Researcher: The target is an FHA domain-containing protein from Inquilinus sp.

Target sequence: MGDRVQSIVIGRDERCDLIISSYFASRRHAVVEKRRDRFILTDESSNGTFVVPRQSAEIYLKRESLPLIGRGTISLGAAPGGDDAHTIDYAIGPPD

Starting antibody Fv, numbered sequentially along each chain: VH: EVQLVESGGGLVQPGGSLRLSCAASGYDFDESRIHWVRQAPGKGLEWVGMILLDDDFTRFNPNFKDRFTISADTSKNTAYLQMNSLRAEDTAVYYCATRTIGILSFPYWGQGTLVTVSS VL: DIQMTQSPSSLSASVGDRVTITCKSSQSLEVILIGRDNFAWYQQKPGKAPKLLIYWGYKLQSGVPSRFSGSGSGTDFTLTISSLQPEDFATYYCQQPMIKPLTFGQGTKVEIK

Backbone model:
Amino acid sequence: MGDRVQSIVIGRDERCDLIISSYFASRRHAVVEKRRDRFILTDESSNGTFVVPRQSAEIYLKRESLPLIGRGTISLGAAPGGDDAHTIDYAIGPPD
Amino acid sequence: EVQLVESGGGLVQPGGSLRLSCAASGYDFDESRIHWVRQAPGKGLEWVGMILLDDDFTRFNPNFKDRFTISADTSKNTAYLQMNSLRAEDTAVYYCATRTIGILSFPYWGQGTLVTVSS
Amino acid sequence: DIQMTQSPSSLSASVGDRVTITCKSSQSLEVILIGRDNFAWYQQKPGKAPKLLIYWGYKLQSGVPSRFSGSGSGTDFTLTISSLQPEDFATYYCQQPMIKPLTFGQGTKVEIK
Repeated sequence: MGDRVQSIVIGRDERCDLIISSYFASRRHAVVEKRRDRFILTDESSNGTFVVPRQSAEIYLKRESLPLIGRGTISLGAAPGGDDAHTIDYAIGPPD
Repeated sequence: EVQLVESGGGLVQPGGSLRLSCAASGYDFDESRIHWVRQAPGKGLEWVGMILLDDDFTRFNPNFKDRFTISADTSKNTAYLQMNSLRAEDTAVYYCATRTIGILSFPYWGQGTLVTVSS
Repeated sequence: DIQMTQSPSSLSASVGDRVTITCKSSQSLEVILIGRDNFAWYQQKPGKAPKLLIYWGYKLQSGVPSRFSGSGSGTDFTLTISSLQPEDFATYYCQQPMIKPLTFGQGTKVEIK
């Protein structure tokens, strides 16, 4: 395995590794890739990806990448709110 | 309303083969998908696999490796579960189930069809 | 594979009792990614197909009585029946419908005391 990247494809399509039921999401929306000890989120969507790290400001990604650290939320194609079918909780590393 | 009807169950000897059918109606073809779930007598629910009716994409529970295949006939809106090399532990009620837009779980289930593998 | 563990395996209760069933899902230790539609509850009576009660961990399926409720977050979820009725004696299953292979809990049988 060496330094090969492991990845999780996220989206509405049944072919994704993590399936999100919301039509806000693209069929193939985003990818979380492991590079050594880091997890990199890359947006591949039409509507972008909203990341809200815990106790931090919202970050909007459109065809861009962001390291995920600690805890937070990822929202596909729309900002978090209401019934959040398009929202994913993430947790990287040991519990707080 | 979505309706699912399984058929093709019955008694079969160990080592035998059987094909189950799941006929769907009232279905939205743009996201049509059929899942197979089985339940051995007195036991819990076990996901077998799924197919997208319109492009033959399939996924299987690894526990059924190489013995079961899933196919579809889109013109008949029907999914098939082909079971080969059947064993006594494959005795179960086999259900088909589907989801709807916005929900990944299964609001729609067929009545089930019993497969008995016995000498 | 994500293992779903229900507790208890069975329980005895009387009509009118408050009943609580729990379910815990396994997850990878390196990263946890949990969508909102990560948990469902089903009711099954003998000789019948399962019936969806709760999706998204807390949303009532159409036609399900309000005495049923789902709660929890992350990997820990609870089904509550606030006042058990005669028709609620059944087996209950949790499910994670998000990551293949889809998995169900082993079931909780709710029996009359």

Modeller: Every structure and effect here is predicted, with no binding measurements behind it.

Researcher: Could heavy-chain G102L + light-chain K59H boost binding to the target?

Modeller: No, it likely reduces binding sharply. In the starting design, the heavy-chain G102 backbone hydrogen-bonds to target S21, and light-chain K59 forms a salt bridge with target D83. The variant has no reliable pose. Leucine may crowd the loop, and a mostly neutral histidine may lose the charge pairing.

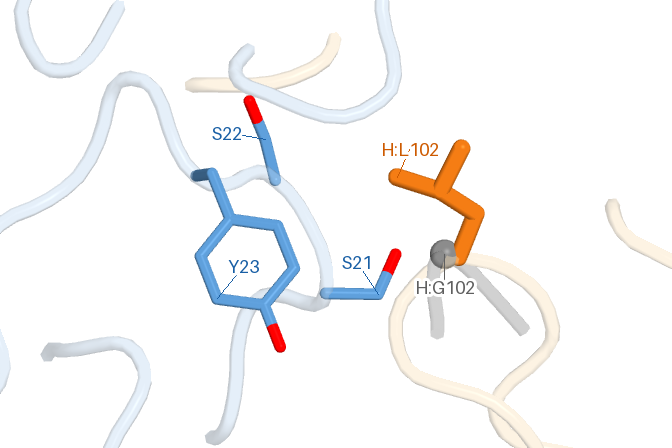
Heavy-chain G102L overlaid on the earlier pose near target S21, S22 and Y23, with the old side chain gray, the new one orange and target residues blue. Here and below, any dashes link polar atoms that lie close in one sampled model; some don't hold up in repeat predictions, and the text doesn't count them.

Researcher: Tell me if heavy-chain D55E + light-chain K100L compromises binding.

Modeller: Yes, predicted binding is badly compromised. Heavy-chain D55 pairs with target R15, while light-chain K100 engages both the charge and the backbone of target E14. The new contacts are uncertain, but a leucine side chain can make neither of lysine's bonds, and glutamate keeps its charge at a longer reach.

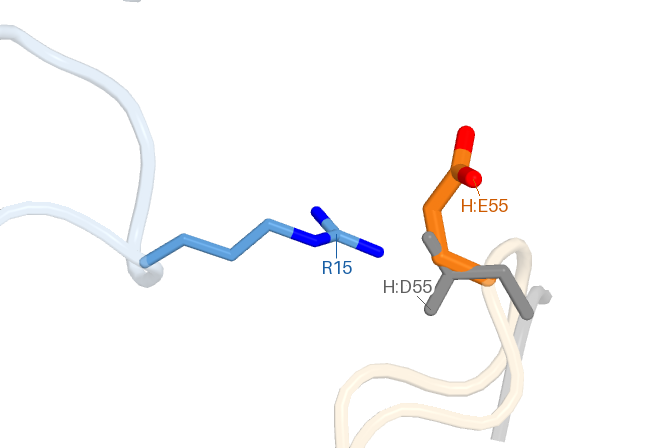
Heavy-chain D55E laid onto the earlier pose beside target R15.

Researcher: Is the heavy-chain R99S + G102Y variant going to bind the target worse?

Modeller: Yes, far worse by prediction, with no dependable placement. Serine cannot replace the salt bridge from heavy-chain R99 to target E14. Tyrosine, like leucine earlier, may be too bulky where the glycine backbone meets target S21. Either mutation could be responsible.

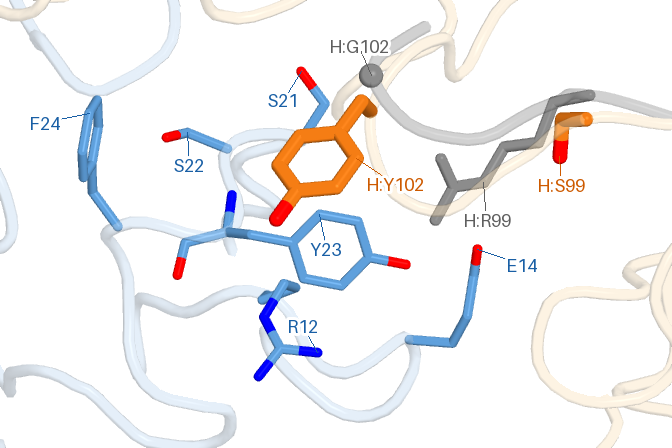
Heavy-chain G102Y + R99S on the earlier pose, with target R12, E14 and S21 to F24.

Researcher: Say what heavy-chain E31Y + I101F does to the interaction.

Modeller: It is predicted to loosen it greatly. Heavy-chain E31 has no stable target contact, whereas I101 rests against target Y23. That casts suspicion on fitting a rigid ring into CDR-H3, though without a trustworthy structure this is only an inference.

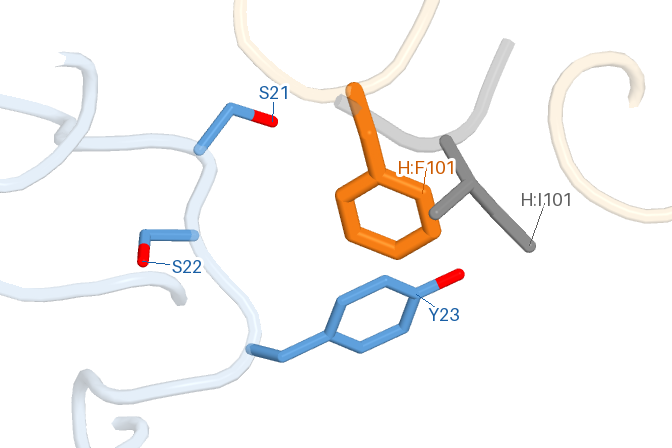
Heavy-chain I101F with target S21, S22 and Y23.

Researcher: Could heavy-chain R33Q + light-chain L33Y + I99Q raise affinity?

Modeller: No, affinity likely falls steeply, and the binding geometry is unresolved. Glutamine removes the charge that pairs heavy-chain R33 with target E14. Light-chain L33 nestles among target I8, L18, I88 and Y90, a hydrophobic pocket where tyrosine may not fit. Light-chain I99 only grazes target D17 and L18.

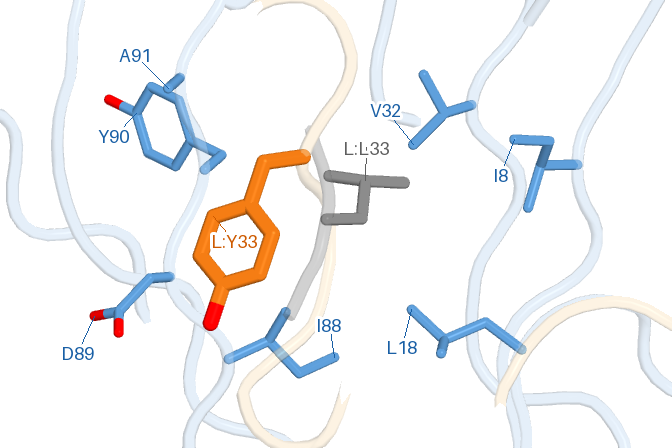
Light-chain L33Y among target I8, L18, I88 and Y90.

Researcher: Tell me if heavy-chain E31M + L104Y + light-chain L33K compromises binding.

Modeller: Yes, severely in the prediction, which finds no convincing complex. Lysine at light-chain 33 would bring a charge into that hydrophobic pocket, which is usually costly. Heavy-chain L104 lies against target I19 and S21, so the larger tyrosine may also interfere.

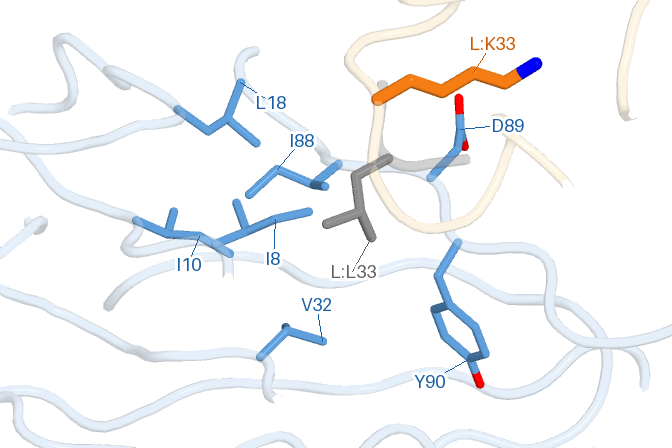
Light-chain L33K with target I8, I10, L18, I88 and Y90.

Researcher: Is the light-chain L33K + K59T variant going to bind worse?

Modeller: Yes, it is expected to bind far worse, and it cannot be placed with confidence. The pocket again loses its leucine, and threonine cannot form the salt bridge to target D83. Every replacement of light-chain L33 so far accompanies a large loss, although always alongside other mutations.

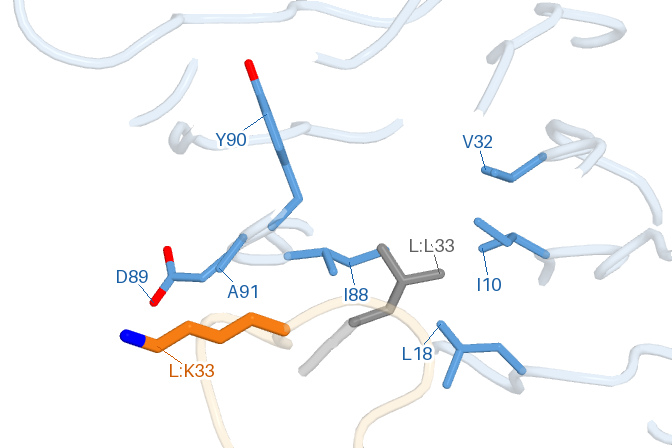
Light-chain L33K with target I10, L18, V32 and I88 to A91.

Researcher: Say what heavy-chain I101P + light-chain R36K does to the interaction.

Modeller: It loosens the modelled interaction. Proline only brushes target Y23, where isoleucine makes solid contact. The lysine still lies against target D84 and T87 but loses arginine's salt bridge to D89, perhaps through shorter reach. Elsewhere, light-chain D37 gains a hydrogen bond to target S21, and heavy-chain F57 loses contact with target E14.

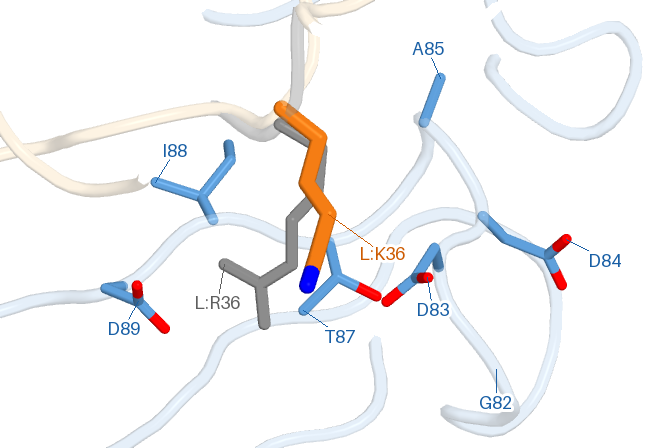
Light-chain R36K near target D84, T87 and D89.

Researcher: Could heavy-chain I101L + light-chain G35R boost binding?

Modeller: No, it likely weakens binding greatly, leaving no credible pose. Light-chain G35 lightly touches target I20, T87 and I88, where there may be too little room for arginine. Leucine also changes the branching of the heavy-chain residue that meets target Y23.

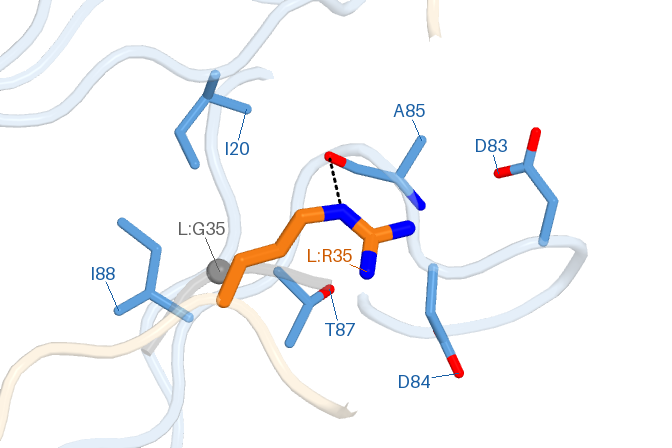
Light-chain G35R near target I20, D84, T87 and I88.

Researcher: Tell me if light-chain I32L + R36G compromises binding.

Modeller: Yes, computed binding suffers heavily, and the new arrangement is uncertain. Light-chain I32 bonds backbone to backbone with target A91, which leucine could in principle preserve. Glycine seems the likelier problem, since it removes the side chain that contacts target D84, T87 and D89.

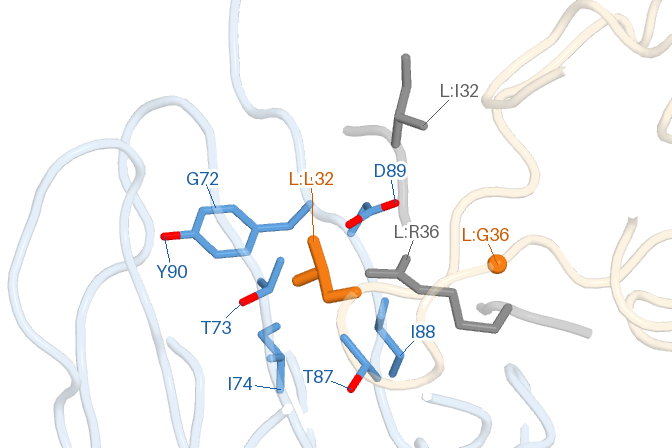
Light-chain I32L + R36G superimposed on the earlier pose, with target G72 to I74 and T87 to Y90.

Researcher: Is the light-chain L29G + I34T variant going to bind worse?

Modeller: No, it is predicted to bind better, and it replaces the starting design as the current lead. Light-chain L29 has no lasting contact, and glycine there just grazes target G93. Threonine keeps isoleucine's backbone hydrogen bond to target D89, while light-chain R36 gains a salt bridge to target D84. CDR-L1 may settle more comfortably, but neither mutation can be credited alone.

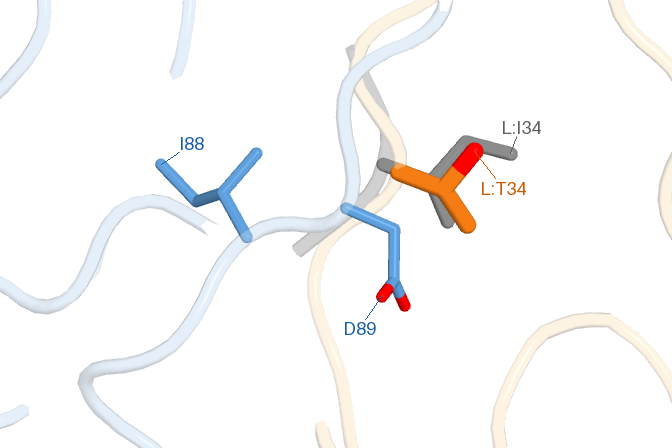
Light-chain I34T beside target I88 and D89.

Researcher: Say what heavy-chain L52W + light-chain I32W does to the current lead's interaction.

Modeller: It loosens it greatly in the prediction. Heavy-chain W52 contacts target E14 as leucine does, and light-chain W32 keeps the backbone bond to target A91 while also leaning on that residue. These contacts don't explain the loss.

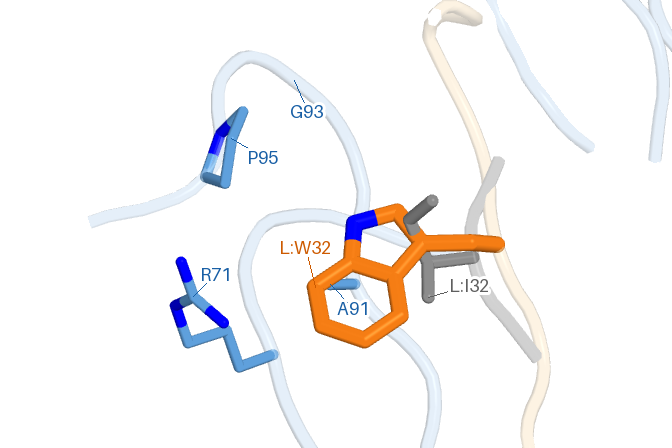
Light-chain I32W with target R71, A91, G93 and P95.

Researcher: Could light-chain G29A + R36L + D37M improve affinity?

Modeller: No, it likely lowers affinity by a wide margin, with no settled pose. Methionine removes a negative charge near target D84, which might help. Leucine, however, gives up light-chain R36's salt bridges to target D84 and D89, plausibly a greater cost. The effect of alanine near target G93 is unclear.

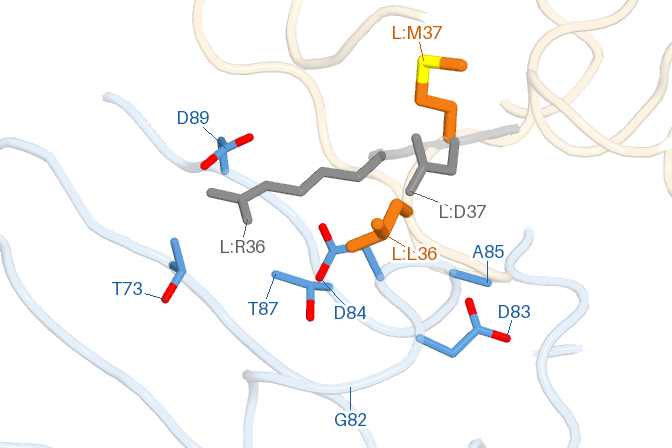
Light-chain R36L + D37M on the earlier pose, near target D83, D84, T87 and D89.

Researcher: Tell me if heavy-chain L52D + light-chain R36K compromises binding.

Modeller: Yes, predicted binding is weaker than the current lead's. Aspartate trades leucine's contact with target E14 for a salt bridge to R15. Heavy-chain H35 gains a bond to target E14, and heavy-chain R33 pairs with target D13 but approaches the like charge of R15. Lysine keeps the bridge to target D89 this time, yet loses the one to D84 and the packing on D84 and T87. Both lysine variants suggest that arginine spans this acidic patch better.

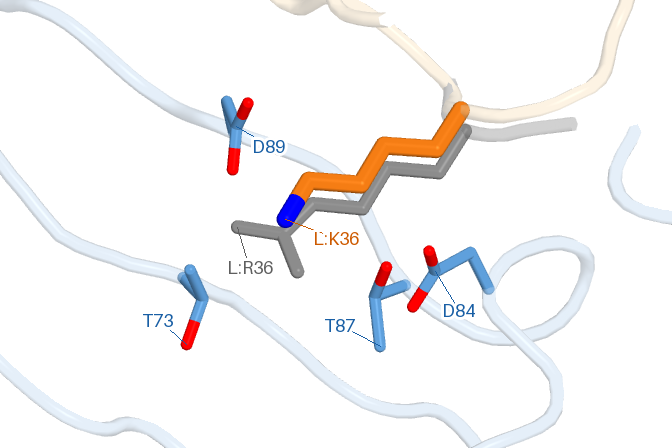
Light-chain R36K with target T73, D84, T87 and D89.

Researcher: Is the light-chain V31L + I99L variant going to bind worse?

Modeller: No, better by prediction, so it becomes the current lead. Light-chain 31 goes from touching target F39 and I92 to touching V32 and F39, perhaps because leucine reaches further across that hydrophobic surface. Light-chain 99 stays against target L18. Heavy-chain H35 and light-chain K100 gain hydrogen bonds to target E14 and C16 respectively, and heavy-chain L52 meets target R15, although light-chain R36 loses its backbone bond to target T87.

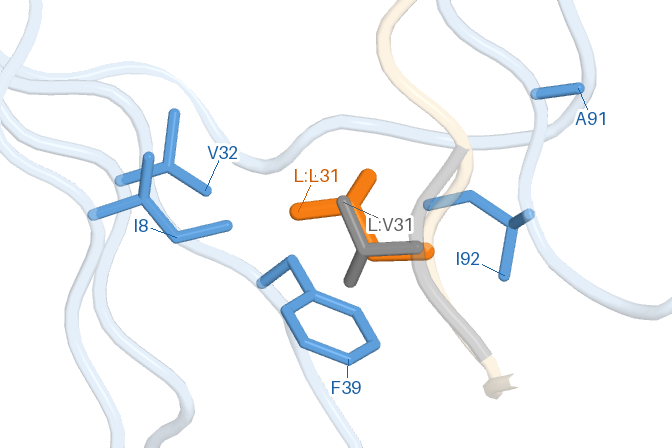
Light-chain V31L among target I8, V32, F39, A91 and I92.

Researcher: Say what heavy-chain R33S + light-chain I32K + G35A does to the interaction.

Modeller: It tightens the predicted interaction, making this variant the current lead. Serine replaces arginine's salt bridge to target E14 with a hydrogen bond. Lysine keeps the backbone bond to target A91 and adds a salt bridge to D96, while alanine, like glycine, makes only glancing contact. Heavy-chain I101 and light-chain K100 gain packing and a salt bridge, respectively, at target E14, and light-chain E30 meets target P95. Heavy-chain H35 lets go of target E14, as light-chain M98 does of target L18. The new charge pairs may help, but the mutations' effects cannot be separated.

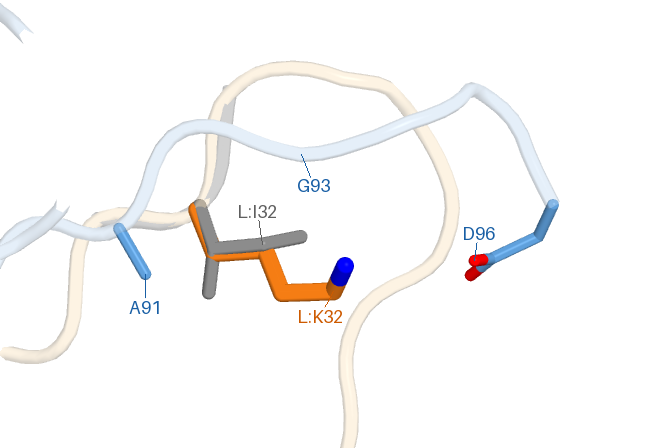
Light-chain I32K with target A91, G93 and D96.

Researcher: Which design is best overall?

Modeller: This one, which is predicted to bind far better than the start. It carries heavy-chain R33S and light-chain L29G + V31L + I32K + I34T + G35A + I99L.

Final sequence: VH: EVQLVESGGGLVQPGGSLRLSCAASGYDFDESSIHWVRQAPGKGLEWVGMILLDDDFTRFNPNFKDRFTISADTSKNTAYLQMNSLRAEDTAVYYCATRTIGILSFPYWGQGTLVTVSS VL: DIQMTQSPSSLSASVGDRVTITCKSSQSGELKLTARDNFAWYQQKPGKAPKLLIYWGYKLQSGVPSRFSGSGSGTDFTLTISSLQPEDFATYYCQQPMLKPLTFGQGTKVEIK

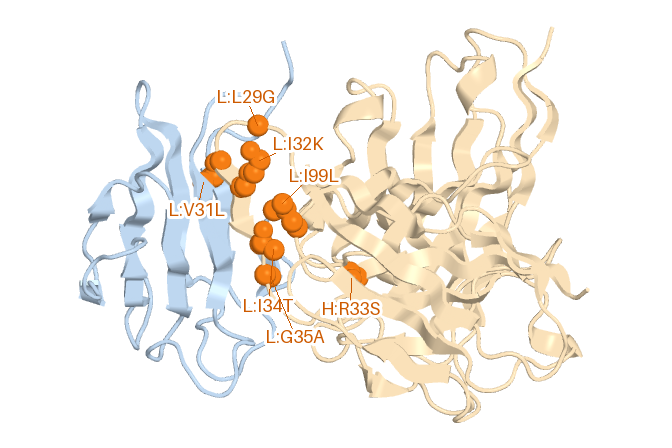
The whole final complex, with the target pale blue, the binder pale orange and side chains that differ from the start as orange spheres.

Researcher: What does this target want from a binder?

Modeller: The predictions favor a CDR-L1 that pairs backbone to backbone with target D89, A91 and G93, through light-chain 34, 32 and 30. Leucines suit the hydrophobic surface alongside: light-chain 33 in the pocket of target I8, L18, I88 and Y90, light-chain 31 on target V32, F39 and I92, and light-chain 99 on target L18. Complementary charges surround them, with light-chain E30, K32 and R36 meeting target K34, D96 and D89.

At target E14, they favor positive charge from heavy-chain R99 and light-chain K100, a hydrogen bond from heavy-chain S33, and nonpolar contact from heavy-chain M50 and L52. Heavy-chain D55 and R59 pair with target R15 and D17, while the aliphatic heavy-chain I101 and L104 cover target I19.

Since the mutations come in groups, the cautions are inferences. The predictions disfavor charge or a ring at light-chain 33, replacing light-chain R36, removing the positive charge at heavy-chain 99 or light-chain 59 or 100, and large side chains at heavy-chain 102 or light-chain 35. Every variant that introduces tryptophan, tyrosine or phenylalanine is predicted to bind far worse.